Designing a minibinder against probable thymidylate kinase 1

A glutamate stands out on one helix of probable thymidylate kinase 1 from Saccharolobus solfataricus. Flanked by isoleucine and valine, it offers a partner both a hydrocarbon stem to rest against and a charged tip to pair with. A 92-residue minibinder is modelled over this site, presenting its second and fourth helices. Every structure here is computed, and every verdict on binding rests on those predictions rather than on measurement.

Target sequence: MQKLIAIEGIDGSGKTTLANLLKEHLESKMKLNVIVTREPFSEDIIKLIEKIGWNDPILLVLLFAADREIHVNWLSKIKDADLIILDRYYFSSIAYQGALGVDEQWIKMVNSYFPKPDMVILLDLPIEVAISRIKNDKFNFEEKIKSLAKVREKYLKLAKEYNFYVVDASKDKNEVLEQAIKIIQKNLF

Starting binder sequence: MEEKAKRLAEKMTSSEMLTFFRFAVALYYYEKGQISDEETEEVLEELRAFYNDVLGVDDFSGMSNDELKDLSRRVKAYILYGDEAPAYLARQ

Predicted starting complex, target first:
């Protein structure tokens, strides 16, 4: 039976690194067929967002949901994976667009048709650590750190609401990996 | 302590906020036992000088390490949450 996990967290939390390390470990040590994929998925949707701009949070909810339908349809054609690991899922919309003031119940309803993951792992860390991992070339630092703090608060509320497995992502990547493996082995398989 | 933290957060430039978060990272890892006591003392001395420079005063040279750590926790809250910092700090 195919299992679906989502890895969630703010920018700088190490989601992609963990997803790839989990794939390597589970394939080599447990002989599982593991697919790693990420959202946003569609290059066309990403390009449209870049063209229109990032200033309309309601539009962002709708465009990410459209992207997600394309992604989920692609996932439905996978027949031989034991585990699918999503680098971000619809909880990212709830956290990010919710932090921008979009009604959370509306975001949940827009995304209500998509499959529920069997498990969500939240990579949580202090804002100062997350920011130290992001290359800070050309962003409004003050607005970015305040935005990330709001998103983190939203993720922590979602973790309580949906029973996410919260992992301390300020630790070394191998420690994060070991904790995630234990969580998956104990609770998914 | 609250007034000093609020004023520091309000006075910092964007460049100074970046510098402050480098100190905040060091203090976070000190609390986790991941940097030495010698490294921590160096960070705190630099942080006193930094705070004095931000406000153009000499109010922080005599501040104890515990007071400085508490101040820094509060400065971080005001940077992140503005007027909601007191509510955030009360939940911690």
């Amino acid at each position: 039976m195919q299992k679906l996990i989502a890895i969630e967290g703010i920018d700088g939390s190490g989601k992609t690194t963990l997803a790839n390390l989990l794939k390597e470990h589970l394939e080599s040590k447990m002989k599982l067929n593991v697919i790693v994929t990420r959202e946003p998925f569609s290059e066309d949707i990403i390009k449209l967002i870049e063209k229109i701009g990032w200033n309309d949070p309601i539009l962002l909810v709708l465009l990410f949901a459209a992207d997600r339908e394309i992604h989920v349809n692609w996932l439905s054609k996978i027949k031989d994976a034991d585990l699918i690991i999503l680098d971000r899922y619809y909880f990212s919309s709830i956290a990010y667009q919710g932090a921008l003031g979009v009604d959370e119940q509306w975001i949940k309803m827009v995304n209500s048709y998509f499959p529920k993951p069997d498990m969500v792992i939240l990579l949580d860390l202090p804002i100062e650590v997350a920011i130290s991992r992001i290359k800070n070339d050309k962003f409004n630092f003050e607005e970015k750190i305040k935005s990330l703090a709001k998103v983190r608060e939203k993720y922590l509320k979602l973790a309580k609401e949906y029973n996410f497995y919260v992992v301390d992502a300020s630790k070394d990547k191998n420690e994060v990996l070991e904790q995630a493996i234990k969580i998956i082995q104990k609770n998914l398989f | 302590m609250e007034e000093k933290a609020k004023r520091l957060a309000e006075k910092m430039t964007s460049s100074e906020m970046l510098t402050f978060f480098r100190f905040a990272v060091a203090l976070y890892y000190y609390e986790k036992g991941q940097i030495s006591d010698e490294e921590t003392e160096e960070v705190l001395e630099e942080l006193r000088a930094f705070y004095n420079d931000v406000l153009g005063v000499d109010d922080f040279s005599g501040m104890s390490n515990d007071e400085l750590k508490d101040l820094s926790r509060r400065v971080k809250a005001y940077i992140l949450y503005g007027d909601e910092a007191p509510a955030y700090l009360a939940r911690q």

The glutamate is the target's E128. Each candidate is made from the baseline, meaning the best design so far, and compared with it. All changes are to the binder.

1. A24K/Y28R/Y81Q replaces A24, which rests on target E128, and two tyrosines. Y28 covers target P126 and V129 and hydrogen-bonds to S170, while Y81 meets target A149 and hydrogen-bonds to E153. Built from the starting design, this candidate is predicted to be the weaker binder. It has no reliable pose, so lost ring contacts and crowding at position 24 are only possible causes.

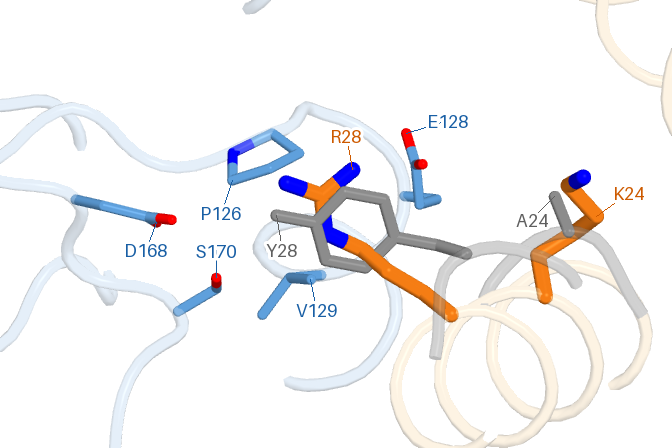
Y28R and A24K near target P126, E128, V129 and S170, with old side chains gray, new ones orange and target residues blue. Only one of the repeated predictions is pictured each time, with dashes for its possible hydrogen bonds; some don't hold up in repeat predictions, and the text doesn't count them.

2. S14H enlarges a serine that grazes target F141. With this change, the complex is expected to form less readily. The histidine cannot be placed with confidence, but its ring may be too bulky for this edge of the interface.

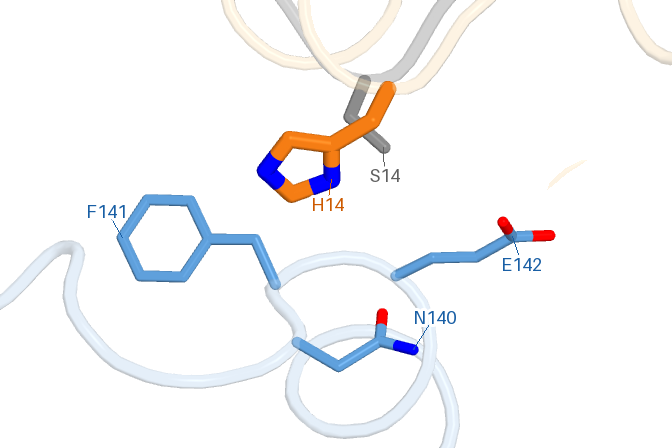
S14H beside target N140, F141 and E142.

3. L80K alters a helix 4 leucine nestled among target I127, I145 and A149. It is a predicted loss for binding. No dependable arrangement emerges, plausibly because a charged amine is costly to bury among nonpolar side chains.

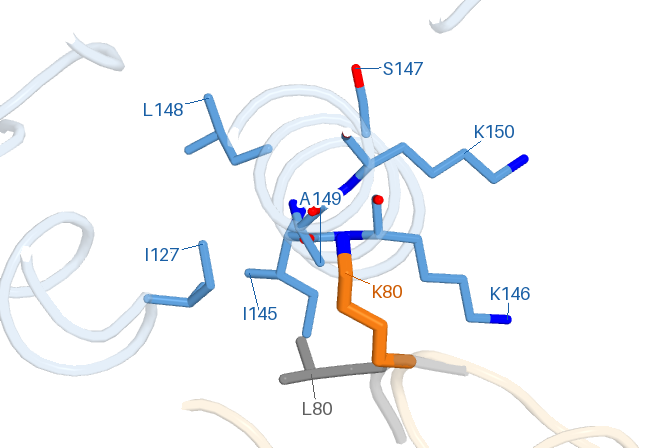
L80K laid onto the earlier design's pose, near target I127, I145 and A149.

4. M17E/F21I changes neighbours on helix 2. M17 lies against target F141 and E142, and F21 against target E128, F141 and I145. Together the changes weaken predicted affinity, and the new contacts are uncertain. Repulsion from target E142 or loss of the broad phenyl ring could be responsible.

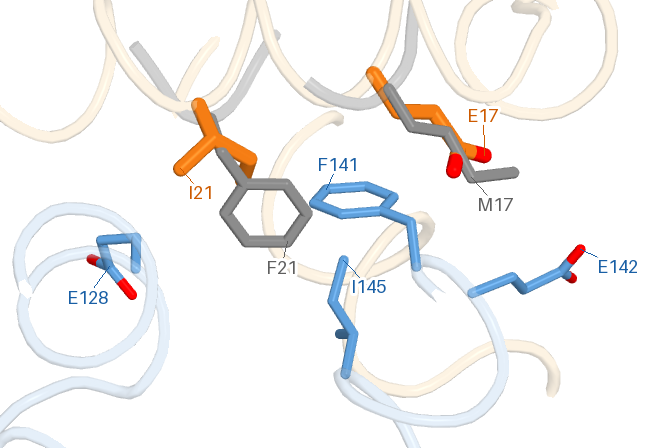
F21I and M17E with target E128, F141, E142 and I145.

5. L18K/K76G/L80A replaces L18, which touches target F141, K76, which forms a salt bridge with target E128, and L80 in its nonpolar patch. The computed result is a loss of binding relative to the baseline, with no settled pose. Giving up both hydrophobic surface and a charge pair probably hurts, though the effects cannot be separated.

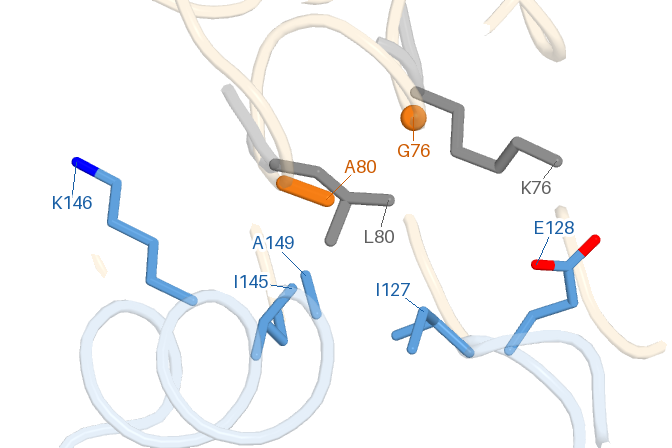
L80A and K76G with target I127, E128, I145 and A149.

6. Y29E removes a tyrosine that leans on target V129 and hydrogen-bonds to the backbone of S170. Judging by the prediction, it probably impairs binding. The bound geometry is unresolved, but a charged glutamate would supply neither the ring surface nor a hydrogen-bond donor.

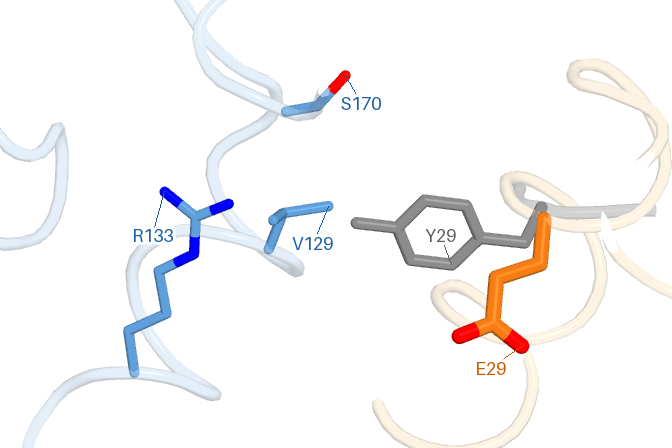
Y29E near target V129, R133 and S170.

7. F21V/K32L/I79F shrinks F21 over target E128, F141 and I145, removes the salt bridge from K32 to target D168, and enlarges I79, which brushes target I145 and K146. The candidate is modelled as a weaker binder than the baseline. It finds no convincing placement, and no single change can be blamed.

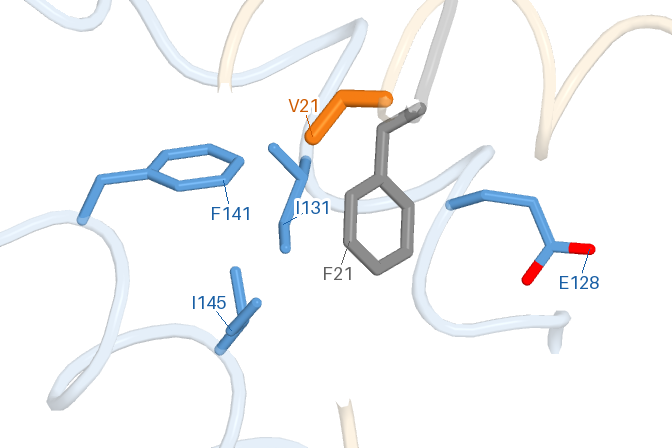
F21V laid onto the earlier design's pose, among target E128, I131, F141 and I145.

8. I79L exchanges the isoleucine skirting target I145 and K146 for its isomer. The complex is predicted to form about as readily as before. The leucine makes only glancing contact with target K146, suggesting a peripheral position that tolerates a conservative swap. The starting design remains the baseline.

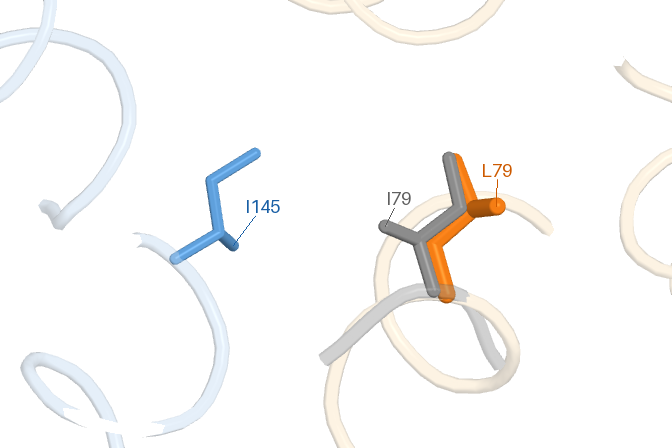
I79L beside target I145.

9. T40L/E45D/K69M changes two residues on helix 3 and one on helix 4, none in lasting contact with the target. The combination is a predicted gain for binding and becomes the baseline. The new side chains also make no consistent contact, although binder F21 now reaches target I131. A subtle shift of the helices is conceivable, but contacts at the changed positions do not explain the gain.

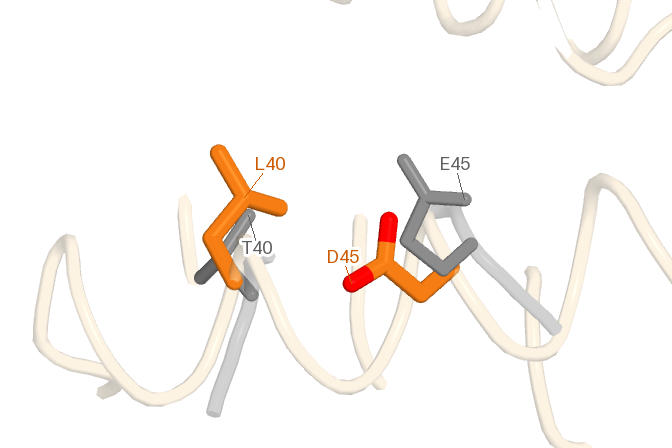
T40L and E45D, with no target residue close enough to be drawn.

10. F21K/L80I alters F21, now seated on target E128, I131 and I145, and L80, seated on target I127, I145 and A149. The pair greatly weakens computed affinity and yields no trustworthy pose. A charge among the target's isoleucines is a likely liability, and the different branching at position 80 may add to it.

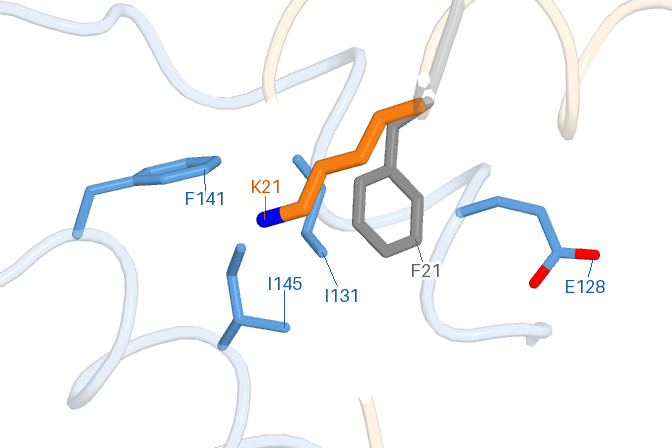
F21K laid onto the earlier design's pose, among target E128, I131, F141 and I145.

11. V25A trims a helix 2 valine that presses on target E128. For predicted binding, the result is a large gain over the baseline, and the change is kept. A25 rests on target V129, while binder M17 gains contact with target I145 and binder R22 with target S132. These additions along the helix suggest that the smaller side chain lets it settle closer.

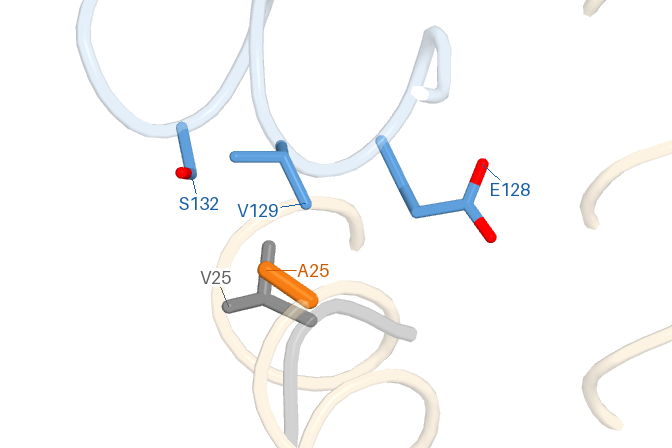
V25A with target E128, V129 and S132.

12. S15E/F21Y puts a charge on position 15, which has no regular target partner, and a hydroxyl on the ring touching target E128, I131 and I145. By prediction, the pair probably impairs binding. Y21 keeps those contacts and adds target I127, and binder S14 hydrogen-bonds to the backbone of target F141. However, binder M17 leaves target I145 and binder Y81 leaves target A149. Accommodating the hydroxyl may disturb the wider fit, though S15E could also contribute.

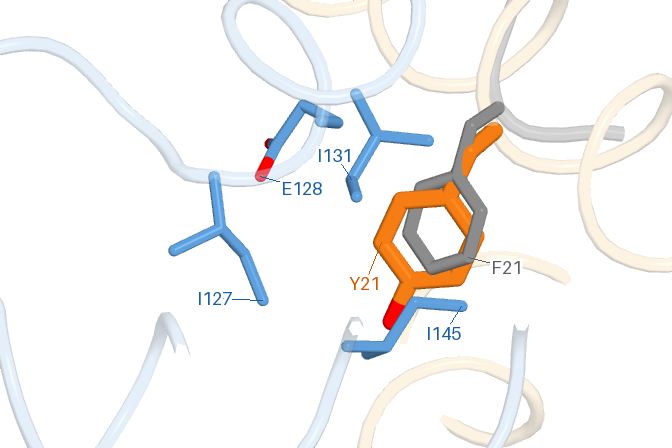
F21Y among target I127, E128, I131 and I145.

13. M17R/L18V/Y28F replaces M17, lying on target E142 and I145, shortens L18 on target F141, and removes the Y28 hydroxyl that bonds to target S170. Against the baseline, this is the weaker predicted binder. R17 forms a salt bridge with target E142, to which binder S14 also hydrogen-bonds, and V18 and F28 retain their packing partners. The new polar links may fail to repay the lost I145 contact and S170 hydrogen bond.

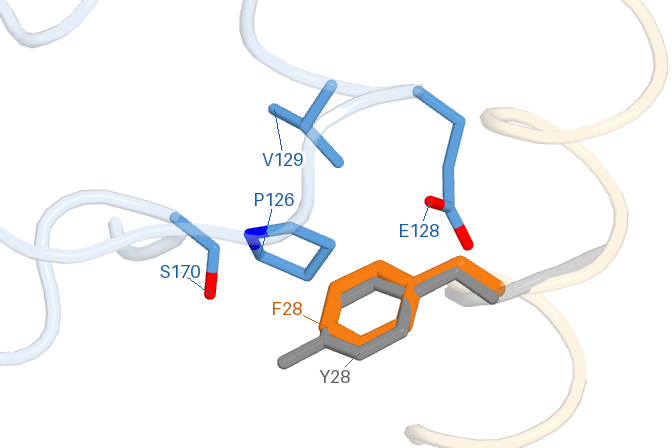
Y28F with target P126, E128, V129 and S170.

14. F21W enlarges the ring lodged against target E128, I131 and I145. The complex is now expected to form far less readily. Tryptophan touches the same residues, but binder L80 loses target I127 and binder Y81 loses target A149. The extra bulk seems to prop helix 4 away from the surface.

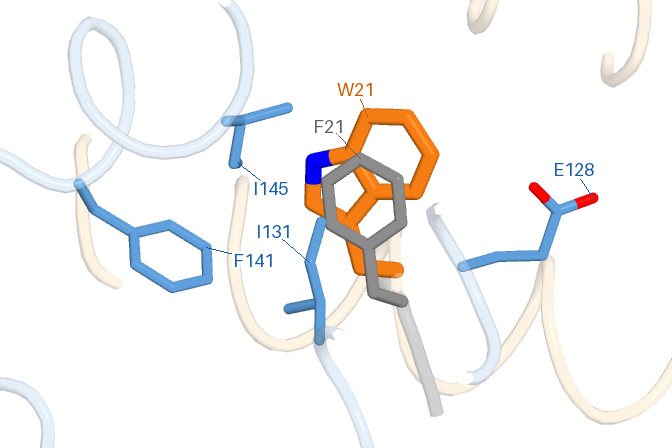
F21W among target E128, I131, F141 and I145.

15. S15D/R22K changes S15, still without a steady partner, and R22, which lies against target S132. The pair improves predicted affinity and is carried forward. D15 hydrogen-bonds to target N136, K22 keeps the S132 contact and adds a hydrogen bond to its backbone, and binder S14 settles on target F141. The added polar links probably help, although neither change is tested alone.

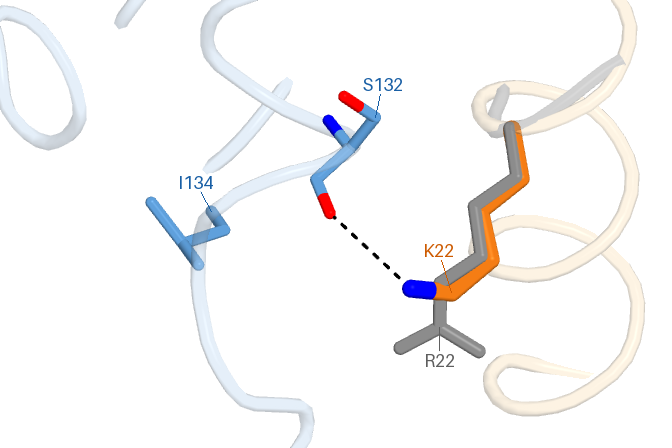
R22K beside target S132 and I134.

The best design overall is candidate 15, which carries S15D/R22K/V25A/T40L/E45D/K69M. Its interface is modelled with confidence, and its predicted binding is far better than that of the starting design.

Final binder sequence: MEEKAKRLAEKMTSDEMLTFFKFAAALYYYEKGQISDEELEEVLDELRAFYNDVLGVDDFSGMSNDELMDLSRRVKAYILYGDEAPAYLARQ

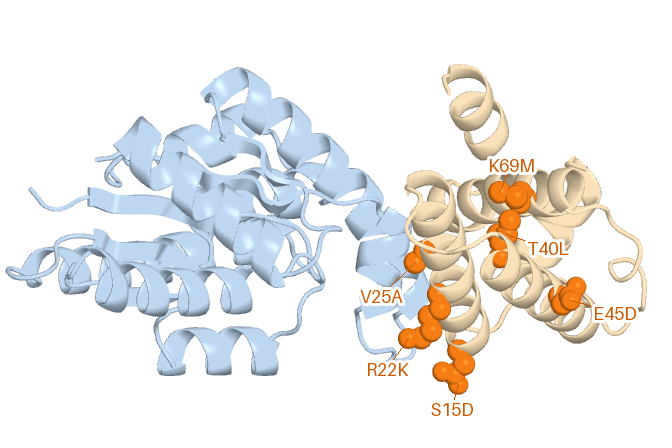
The whole final complex, with the target pale blue, the binder pale orange and side chains that differ from the start as orange spheres.

Against this target, the predictions favor a closely fitted nonpolar centre. The binder does best with phenylalanine at 21 over target E128 and I131, leucine at 80 among target I127, I145 and A149, and a small alanine at 25 beside target V129. Binder A24 lies against target E128, while binder M17 and L18 cover target F141.

Around that centre, the favored design keeps K76 paired with target E128, Y28 and Y29 hydrogen-bonded to target S170, and Y81 bonded to target E153. It adds D15 and K22 to reach target N136 and S132. Apart from Y29, support for these outer residues comes from combined changes, as does support for L40, D45 and M69 outside the interface.

The predictions argue against tryptophan at binder position 21, lysine at 80, glutamate at 29 and histidine at 14, and every combination that replaces F21 also fares worse. They favor adding polar contacts at the rim only where the central packing is preserved.